# Changing an antibody Fv against a Knr4/Smi1-like protein

The target is a Knr4/Smi1-like domain-containing protein from Gammaproteobacteria.

Target sequence: MNSIDLFVKNWGSKSVMVPIKDHDIKELESKLNIFVPDSYKYLISTYGLVHTPNVLTKICDLSSELSEVQDFLSLEDIFSLSKLYEMTGMPKGHILFASDCKGNMFCFKLTDCARQKTDVPVWFFDHDLCTVNKVSQSFIGWLEEFNAL

Starting Fv, numbered sequentially along each chain: VH: DVQLQESGPSLVKPSQTLSLTCSVTGDYVSYHFWSWIRKFPGNRLEYMGYVFSPTLPGYNPSLKSRISITRDTSKNQYYLDLNSVTTEDTATYYCANLKRQYWGQGTLVTVSA VL: DIVLTQSPATLSVTPGNSVSLSCRASQSVKIHLHWYQQKSHESPRLLIKYFVLRESGIPSRFSGSGSGTDFTLSINSVETEDFGMYFCQQSLKGIYTFGGGTKLEIK

This is the structural model for those sequences.
Amino acid sequence: MNSIDLFVKNWGSKSVMVPIKDHDIKELESKLNIFVPDSYKYLISTYGLVHTPNVLTKICDLSSELSEVQDFLSLEDIFSLSKLYEMTGMPKGHILFASDCKGNMFCFKLTDCARQKTDVPVWFFDHDLCTVNKVSQSFIGWLEEFNAL
Amino acid sequence: DVQLQESGPSLVKPSQTLSLTCSVTGDYVSYHFWSWIRKFPGNRLEYMGYVFSPTLPGYNPSLKSRISITRDTSKNQYYLDLNSVTTEDTATYYCANLKRQYWGQGTLVTVSA
Amino acid sequence: DIVLTQSPATLSVTPGNSVSLSCRASQSVKIHLHWYQQKSHESPRLLIKYFVLRESGIPSRFSGSGSGTDFTLSINSVETEDFGMYFCQQSLKGIYTFGGGTKLEIK
């Protein structure tokens, strides 16, 4: 069982999730002129927009400093919110893909999406401070941090 | 389809505790932040607070000394307790999930002697 | 506490005319401002999220604009079904807050 499958098994809610079709992912990539990482594409095309409410519970129980993830964004929200936040204070050059419970965002750097890659670093946008900081060297490694909780 | 249904008394006497239940079907109470919101007779809305887990409630500061919002995941319900009510607490009470836009139909609670 | 002040309190309009409703925040809410409609005997209905993004199924005659502290809901060519209460709501800080509301009524 790969780390992505394990992440969904450990943390995915029982809610019905509909896999995102490859055509819709390609449409997003065309609209944004990007290539999403293969690791991220695998997650959303296999499991859909995963909701992970119990990560927050576990982080609180452990008093962990790890930034929790709660929702993966819809393709419409990726497009709309990435543009909107950039216009309102987020440093340029990022593509959002997931959120925490407070509306802070996990993102990729645009430069890492300029060509097709298997895996890329994960960054965290704090919408109150308007800062972007790296939280993992890779998407798979980021999911592995949750698997280790 | 997700449905939220408020239940509880329609009449409460001053100084008593107002207790309401929200029953959720079609989704899990354990999965979301769940809110109570009330509408006063003058059509003003007030966000009362939320609960996610026993250690993660949040309350409107104007109510903080007398409000409690709790959940029971085995019954798939969450609850409002508002202590020491006055006639100013007369309102229609809604349970809601604002992120998903789930709303109950609302229940009118009158506080009167 | 972030206070949201809506104006006017009541707006009378003839169907077919356009209107604008104002919401001012006591401090910047950045993009975290949302608009709701509530008709008599109904639950609130989200119209506009993140001050500008129309919710699915909402007619195109509804639009939002503004920045930081000053926000506007515009209704182009008001229809009879649009009469009711309109609320702004912030989700930036801790406990959410609603504006005092604007009643849209027939002139």

Every structure and outcome here comes from computational prediction, with nothing measured in a lab.

## Design 1: heavy-chain Ser30Glu

Relative to the starting Fv, our first incumbent, heavy-chain Ser30Glu is predicted to favor complex formation with the target. This CDR-H1 position only grazes target Pro53, whether it holds serine or glutamate, so the contacts do not explain the gain. The new negative charge might benefit from target Lys14 lying near this loop, but that is an inference. Glu30 is carried forward.

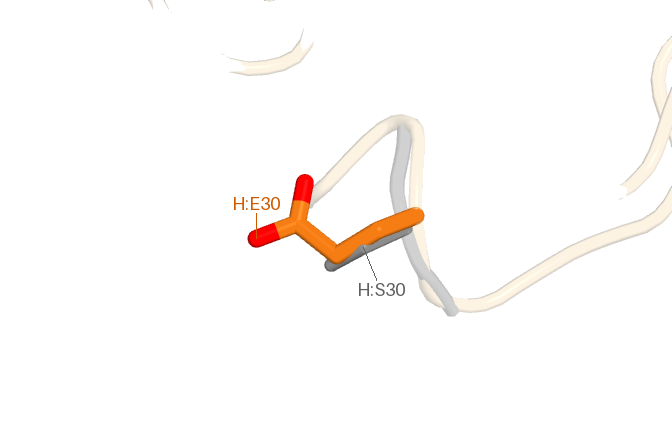
Heavy-chain Ser30Glu, with the old side chain in gray and the new one in orange; target residues are blue in the close-ups, though none is near enough to appear here. Each close-up shows one of several predicted models, with close polar atoms joined by dashes; some don't hold up in repeat predictions, and the text doesn't count them.

## Design 2: heavy-chain Tyr31Leu

Following heavy-chain Tyr31Leu, the target is expected to be bound less well than by the incumbent. The tyrosine, in CDR-H1, lies against target Ser13, Lys14 and Pro53 and hydrogen-bonds to the backbone of that lysine. Leucine still reaches target Ser13 and Pro53, and its main chain keeps a hydrogen bond to target His51, but both contacts with the lysine disappear.

Heavy-chain Glu30 picks up a salt bridge to target Lys14, which is not enough to compensate. One reading is that a purely hydrophobic side chain is a poor match for this partly polar patch. The incumbent stays.

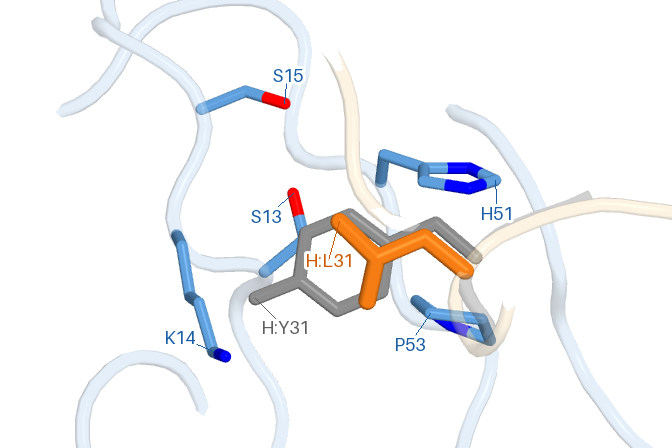
Heavy-chain Tyr31Leu beside target Ser13, Lys14, Ser15, His51 and Pro53.

## Design 3: heavy-chain Leu56Ile

The change is heavy-chain Leu56Ile, and the computed verdict is neutral for binding. This CDR-H2 residue rests against target Leu56, which happens to share its number, both before and after. The two isomers have similar bulk and differ in where they branch, a distinction this hydrophobic contact apparently tolerates. The leucine is retained.

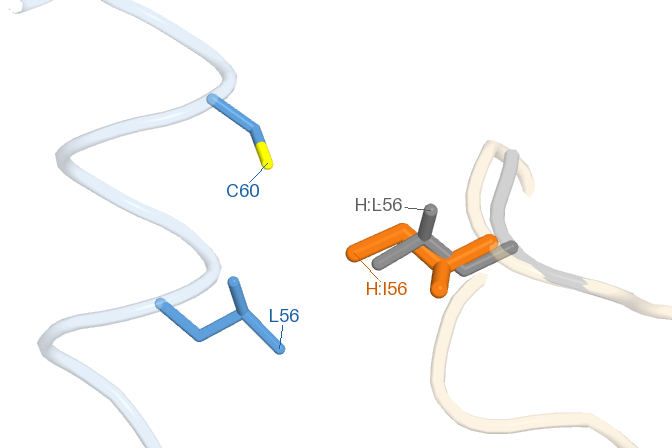
Heavy-chain Leu56Ile with target Leu56 and Cys60.

## Design 4: heavy-chain Thr55Lys and light-chain Leu92Tyr

It would seem that heavy-chain Thr55Lys and light-chain Leu92Tyr together leave predicted affinity higher than the incumbent's. In CDR-H2, the threonine has no consistent partner, whereas the longer, positively charged lysine forms a salt bridge with target Asp61. In CDR-L3, the leucine just brushes target His127. Tyrosine lies against target His127 and Asp128 and hydrogen-bonds to the aspartate, a natural partner for its hydroxyl.

Elsewhere, light-chain His32 gains a hydrogen bond to target His127, and light-chain Leu53 gains contact with target Leu84. Both changes make chemical sense, but they arrive together, so neither can take the credit alone. Both go into the new incumbent.

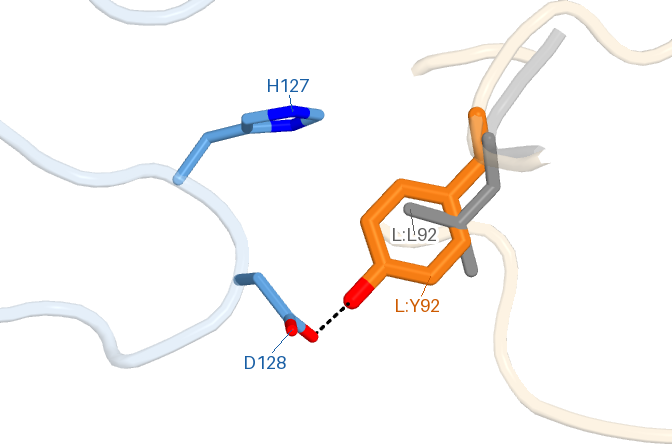
Light-chain Leu92Tyr next to target His127 and Asp128.

## Design 5: heavy-chain Tyr31Gln and light-chain Tyr50Val

The variant carrying heavy-chain Tyr31Gln and light-chain Tyr50Val is modelled as associating less readily than the incumbent. Glutamine keeps the packing against target Ser13, Lys14 and Pro53 and the main-chain bond to target His51. The hydrogen bond to the target Lys14 backbone goes, while heavy-chain Glu30 pairs with that lysine.

In CDR-L2, the tyrosine contacts target Leu81, and the much shorter valine touches target Leu84 instead. Removing an aromatic ring from this hydrophobic helix surface is a plausible cost, although this design cannot separate the two changes. Neither is kept.

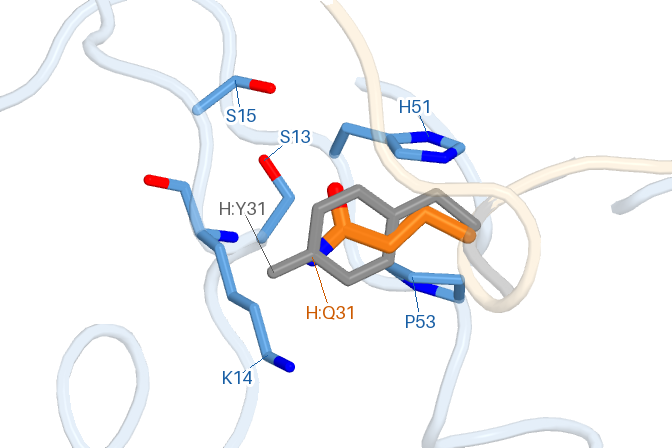
Heavy-chain Tyr31Gln among target Ser13, Lys14, Ser15, His51 and Pro53.

## Design 6: heavy-chain Phe52Leu and light-chain Leu53His

Combining heavy-chain Phe52Leu with light-chain Leu53His gives a large loss in predicted affinity against the incumbent. The CDR-H2 phenylalanine spans target Pro53 and Leu56, while leucine reaches only the latter. In CDR-L2, the original leucine touches target Ser80 and Leu84, and the more polar histidine keeps only the serine.

The effects spread. Heavy-chain Tyr31 loses its hydrogen bond to target Lys14, heavy-chain Lys55 its salt bridge to target Asp61, and heavy-chain Leu56 its contact with target Leu56. The only addition is heavy-chain Arg100 settling against target His51. Thinning two hydrophobic contacts at once may disturb how the Fv sits, though the share due to each is unknown. Both changes are dropped.

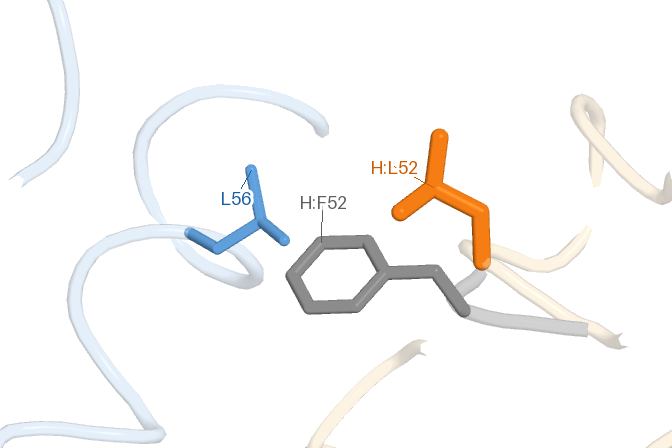
Heavy-chain Phe52Leu near target Leu56, with the old binder laid onto the new pose.

## Design 7: heavy-chain Tyr31Gln and light-chain Tyr92Phe

Relative to the incumbent, heavy-chain Tyr31Gln plus light-chain Tyr92Phe seems to leave predicted complex formation unaffected. Glutamine keeps the contacts with target Ser13, Pro53 and His51 but lets go of target Lys14, which again pairs with heavy-chain Glu30. Phenylalanine preserves the ring packing against target His127 and Asp128, but has no hydroxyl to bond to the aspartate. Light-chain Lys30 also gains contact with target Cys130.

Two hydrogen bonds disappear at no net cost, so either they matter little or the new contacts compensate. The result also points toward light-chain Tyr50Val as the problem in design 5, without isolating it. The incumbent keeps both tyrosines.

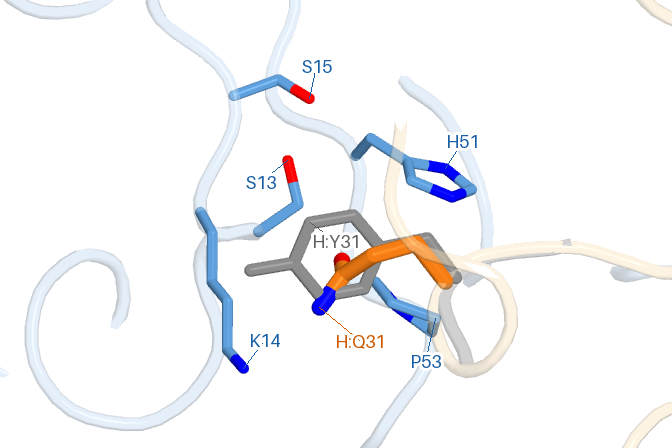
Heavy-chain Tyr31Gln, shown with target Ser13, Lys14, Ser15, His51 and Pro53.

## Design 8: heavy-chain Leu56Ile

Following heavy-chain Leu56Ile, now next to heavy-chain Lys55, the target is expected to be bound about as well as by the incumbent. Here the leucine touches target Leu56 and Cys60, and isoleucine retains only the first. Light-chain Leu53 also slips off target Leu84. Neither lost contact appears to carry much weight in this setting, and the change is not adopted.

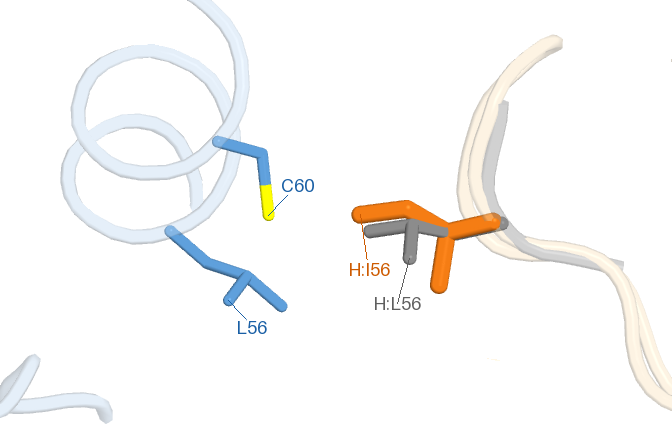
Heavy-chain Leu56Ile alongside target Leu56 and Cys60.

## Design 9: light-chain Tyr50Phe

For light-chain Tyr50Phe, the computed verdict is neutral for binding compared with the incumbent. Either ring sits against target Leu81. Since the change removes only the hydroxyl, the ring is probably the useful part of this CDR-L2 residue, as would be expected opposite a leucine. The tyrosine stays.

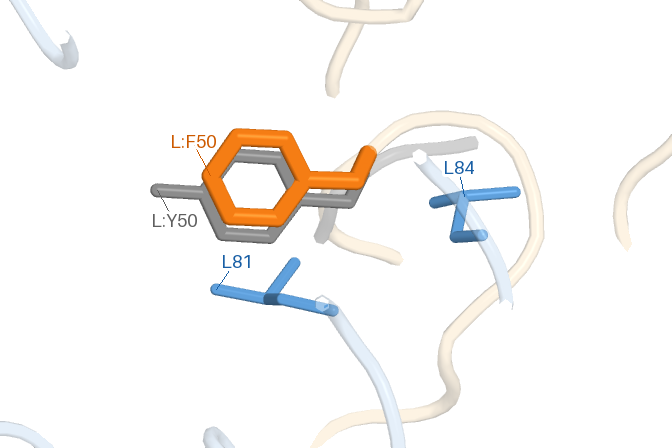
Light-chain Tyr50Phe with target Leu81 and Leu84.

## Design 10: light-chain Val52Ile

Light-chain Val52Ile would seem to leave predicted affinity about level with the incumbent's. Both beta-branched residues contact target Leu84 from CDR-L2. There appears to be room for the extra carbon, but it finds no new partner, so the added bulk probably buys little. Valine remains in place.

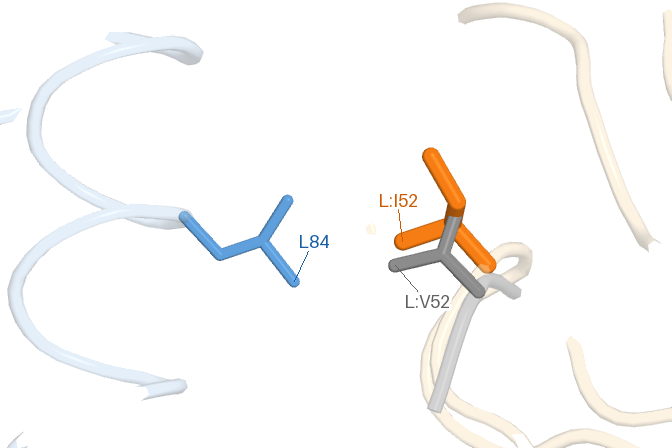
Light-chain Val52Ile beside target Leu84.

## Design 11: light-chain His32Phe

The light-chain His32Phe variant is modelled as associating with the target more readily than the incumbent. The CDR-L1 histidine touches target His127 and hydrogen-bonds to it. Phenylalanine gives up that bond but nestles against target Tyr85, Thr88 and His127 together.

Its neighbors adjust too. Light-chain Lys30 trades a hydrogen bond to the target Asp128 backbone for one to the target Thr88 backbone, and also leans on that threonine. Light-chain Phe51 gains contact with target Met87. The likely lesson is that this partly aromatic site rewards broad nonpolar packing more than a single polar bond. Phe32 joins the incumbent's light chain.

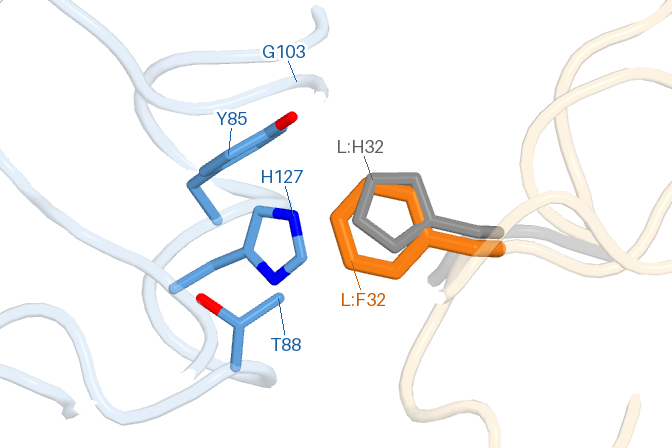
Light-chain His32Phe among target Tyr85, Thr88, Gly103 and His127.

## Design 12: heavy-chain Tyr28Trp

Heavy-chain Tyr28Trp comes out roughly at parity with the incumbent in predicted affinity. The CDR-H1 tyrosine makes no lasting contact with the target, while the larger tryptophan reaches target Lys14 and Ser15. Laying a ring against these polar loop residues may bury too little hydrophobic surface to matter, so a new contact is not automatically a gain. The change is not kept.

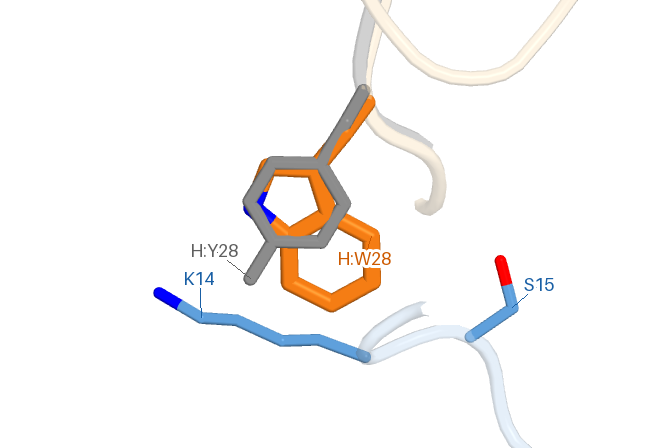
Heavy-chain Tyr28Trp near target Lys14 and Ser15.

## Design 13: heavy-chain Tyr28Ala and Tyr31Asp

Relative to the incumbent, heavy-chain Tyr28Ala and Tyr31Asp together are predicted to leave complex formation essentially unaffected. At position 28, neither tyrosine nor alanine engages the target consistently. At position 31, aspartate keeps the main-chain bond to target His51 and the packing against target Pro53, while giving up target Ser13 and Lys14.

Those two surviving contacts are common to every residue tried at heavy-chain position 31. Tolerance of aspartate fits the idea that this patch prefers some polarity, although the paired change could mask an effect. The incumbent is unchanged.

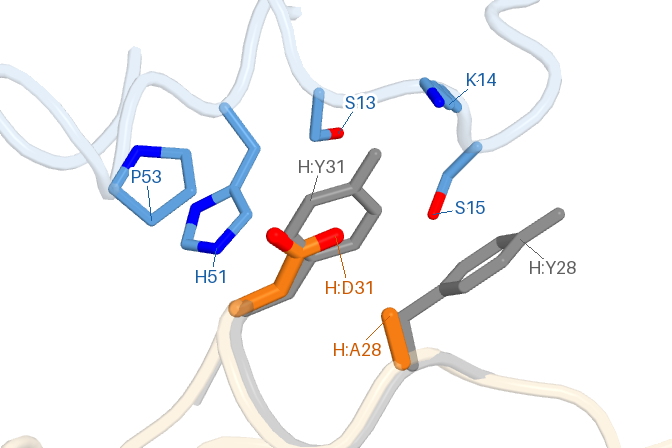
Heavy-chain Tyr31Asp and Tyr28Ala with target Ser13, Lys14, Ser15, His51 and Pro53.

## Design 14: heavy-chain Phe33Thr

Following heavy-chain Phe33Thr, the target is expected to be bound worse than by the incumbent. The CDR-H1 phenylalanine bridges target Leu56 and Cys101, whereas the small, polar threonine holds no stable contact at all. The salt bridge from heavy-chain Lys55 to target Asp61 is lost as well. The ring probably fills a hydrophobic site and may help position CDR-H2 against the target. The phenylalanine stays.

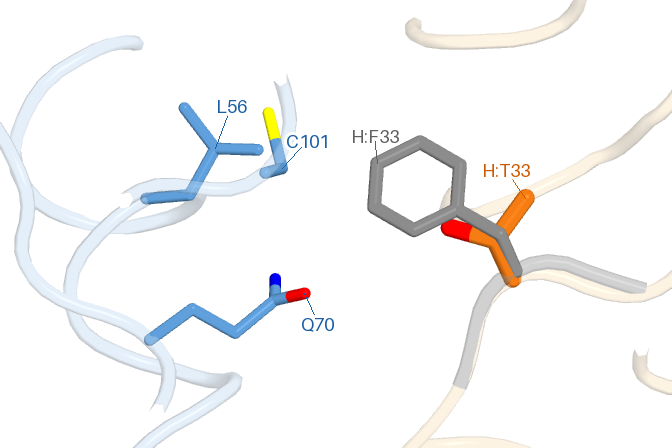
Heavy-chain Phe33Thr beside target Leu56, Gln70 and Cys101.

## Design 15: heavy-chain Leu56Ile

The change is heavy-chain Leu56Ile, this time on the incumbent carrying light-chain Phe32, and the computed verdict is neutral for binding. Isoleucine keeps the contact with target Leu56 and drops the one with target Cys60. The same outcome in three backgrounds suggests that the branching of this side chain matters little. Leucine is retained.

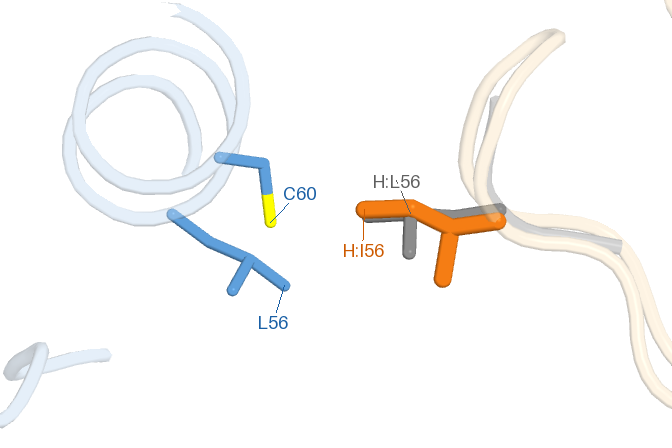
Heavy-chain Leu56Ile next to target Leu56 and Cys60.

## The overall best design

The best is design 11, which carries heavy-chain Ser30Glu and Thr55Lys with light-chain His32Phe and Leu92Tyr. It is predicted to bind far better than the starting Fv, and its interface is modelled with confidence.

Final sequence: VH: DVQLQESGPSLVKPSQTLSLTCSVTGDYVEYHFWSWIRKFPGNRLEYMGYVFSPKLPGYNPSLKSRISITRDTSKNQYYLDLNSVTTEDTATYYCANLKRQYWGQGTLVTVSA VL: DIVLTQSPATLSVTPGNSVSLSCRASQSVKIFLHWYQQKSHESPRLLIKYFVLRESGIPSRFSGSGSGTDFTLSINSVETEDFGMYFCQQSYKGIYTFGGGTKLEIK

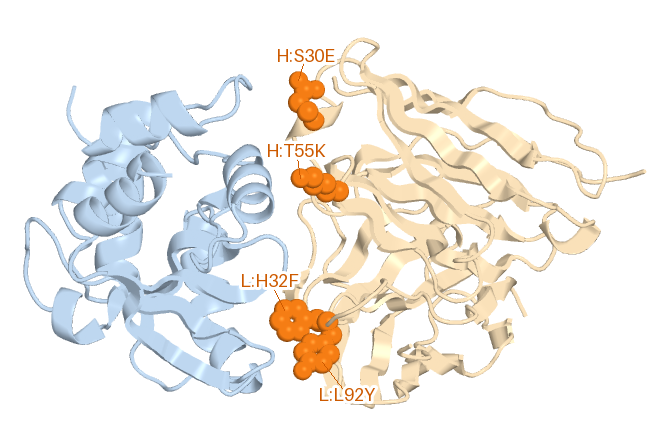
The whole final complex, with the target in pale blue, the binder in pale orange and the side chains that differ from the start as orange spheres.

## What this target wants from a binder

The predictions favor hydrophobic cover over two patches. Around target Pro53, Leu56, Cys60 and Cys101, that means rings at heavy-chain 33 and probably 52, with leucine or isoleucine at heavy-chain 56. The target surface from Ser80 to Thr88 is covered by light-chain Ile31, Phe32, Tyr50, Phe51, Val52 and Leu53. Within that light-chain group, phenylalanine is preferred to histidine at 32, tyrosine or phenylalanine serves at 50, and valine or isoleucine at 52.

The favored design also meets the target's aspartates with positive charges: heavy-chain Lys99 and Arg100 for Asp71, heavy-chain Lys55 for Asp61, light-chain Lys49 for Asp77 and light-chain Lys93 for Asp128. None of these is tested alone. A ring at light-chain 92 appears welcome beside target His127, and glutamate is preferred to serine at heavy-chain 30 for reasons the contacts leave open.

Heavy-chain 28 looks permissive, and heavy-chain 31 seems to accept tyrosine or a polar residue. The predictions argue against leucine at heavy-chain 31 and against a small polar residue at heavy-chain 33. On the weaker evidence of paired changes, they also discourage replacing the rings at heavy-chain 52 and light-chain 50 with smaller aliphatic side chains, or putting histidine at light-chain 53.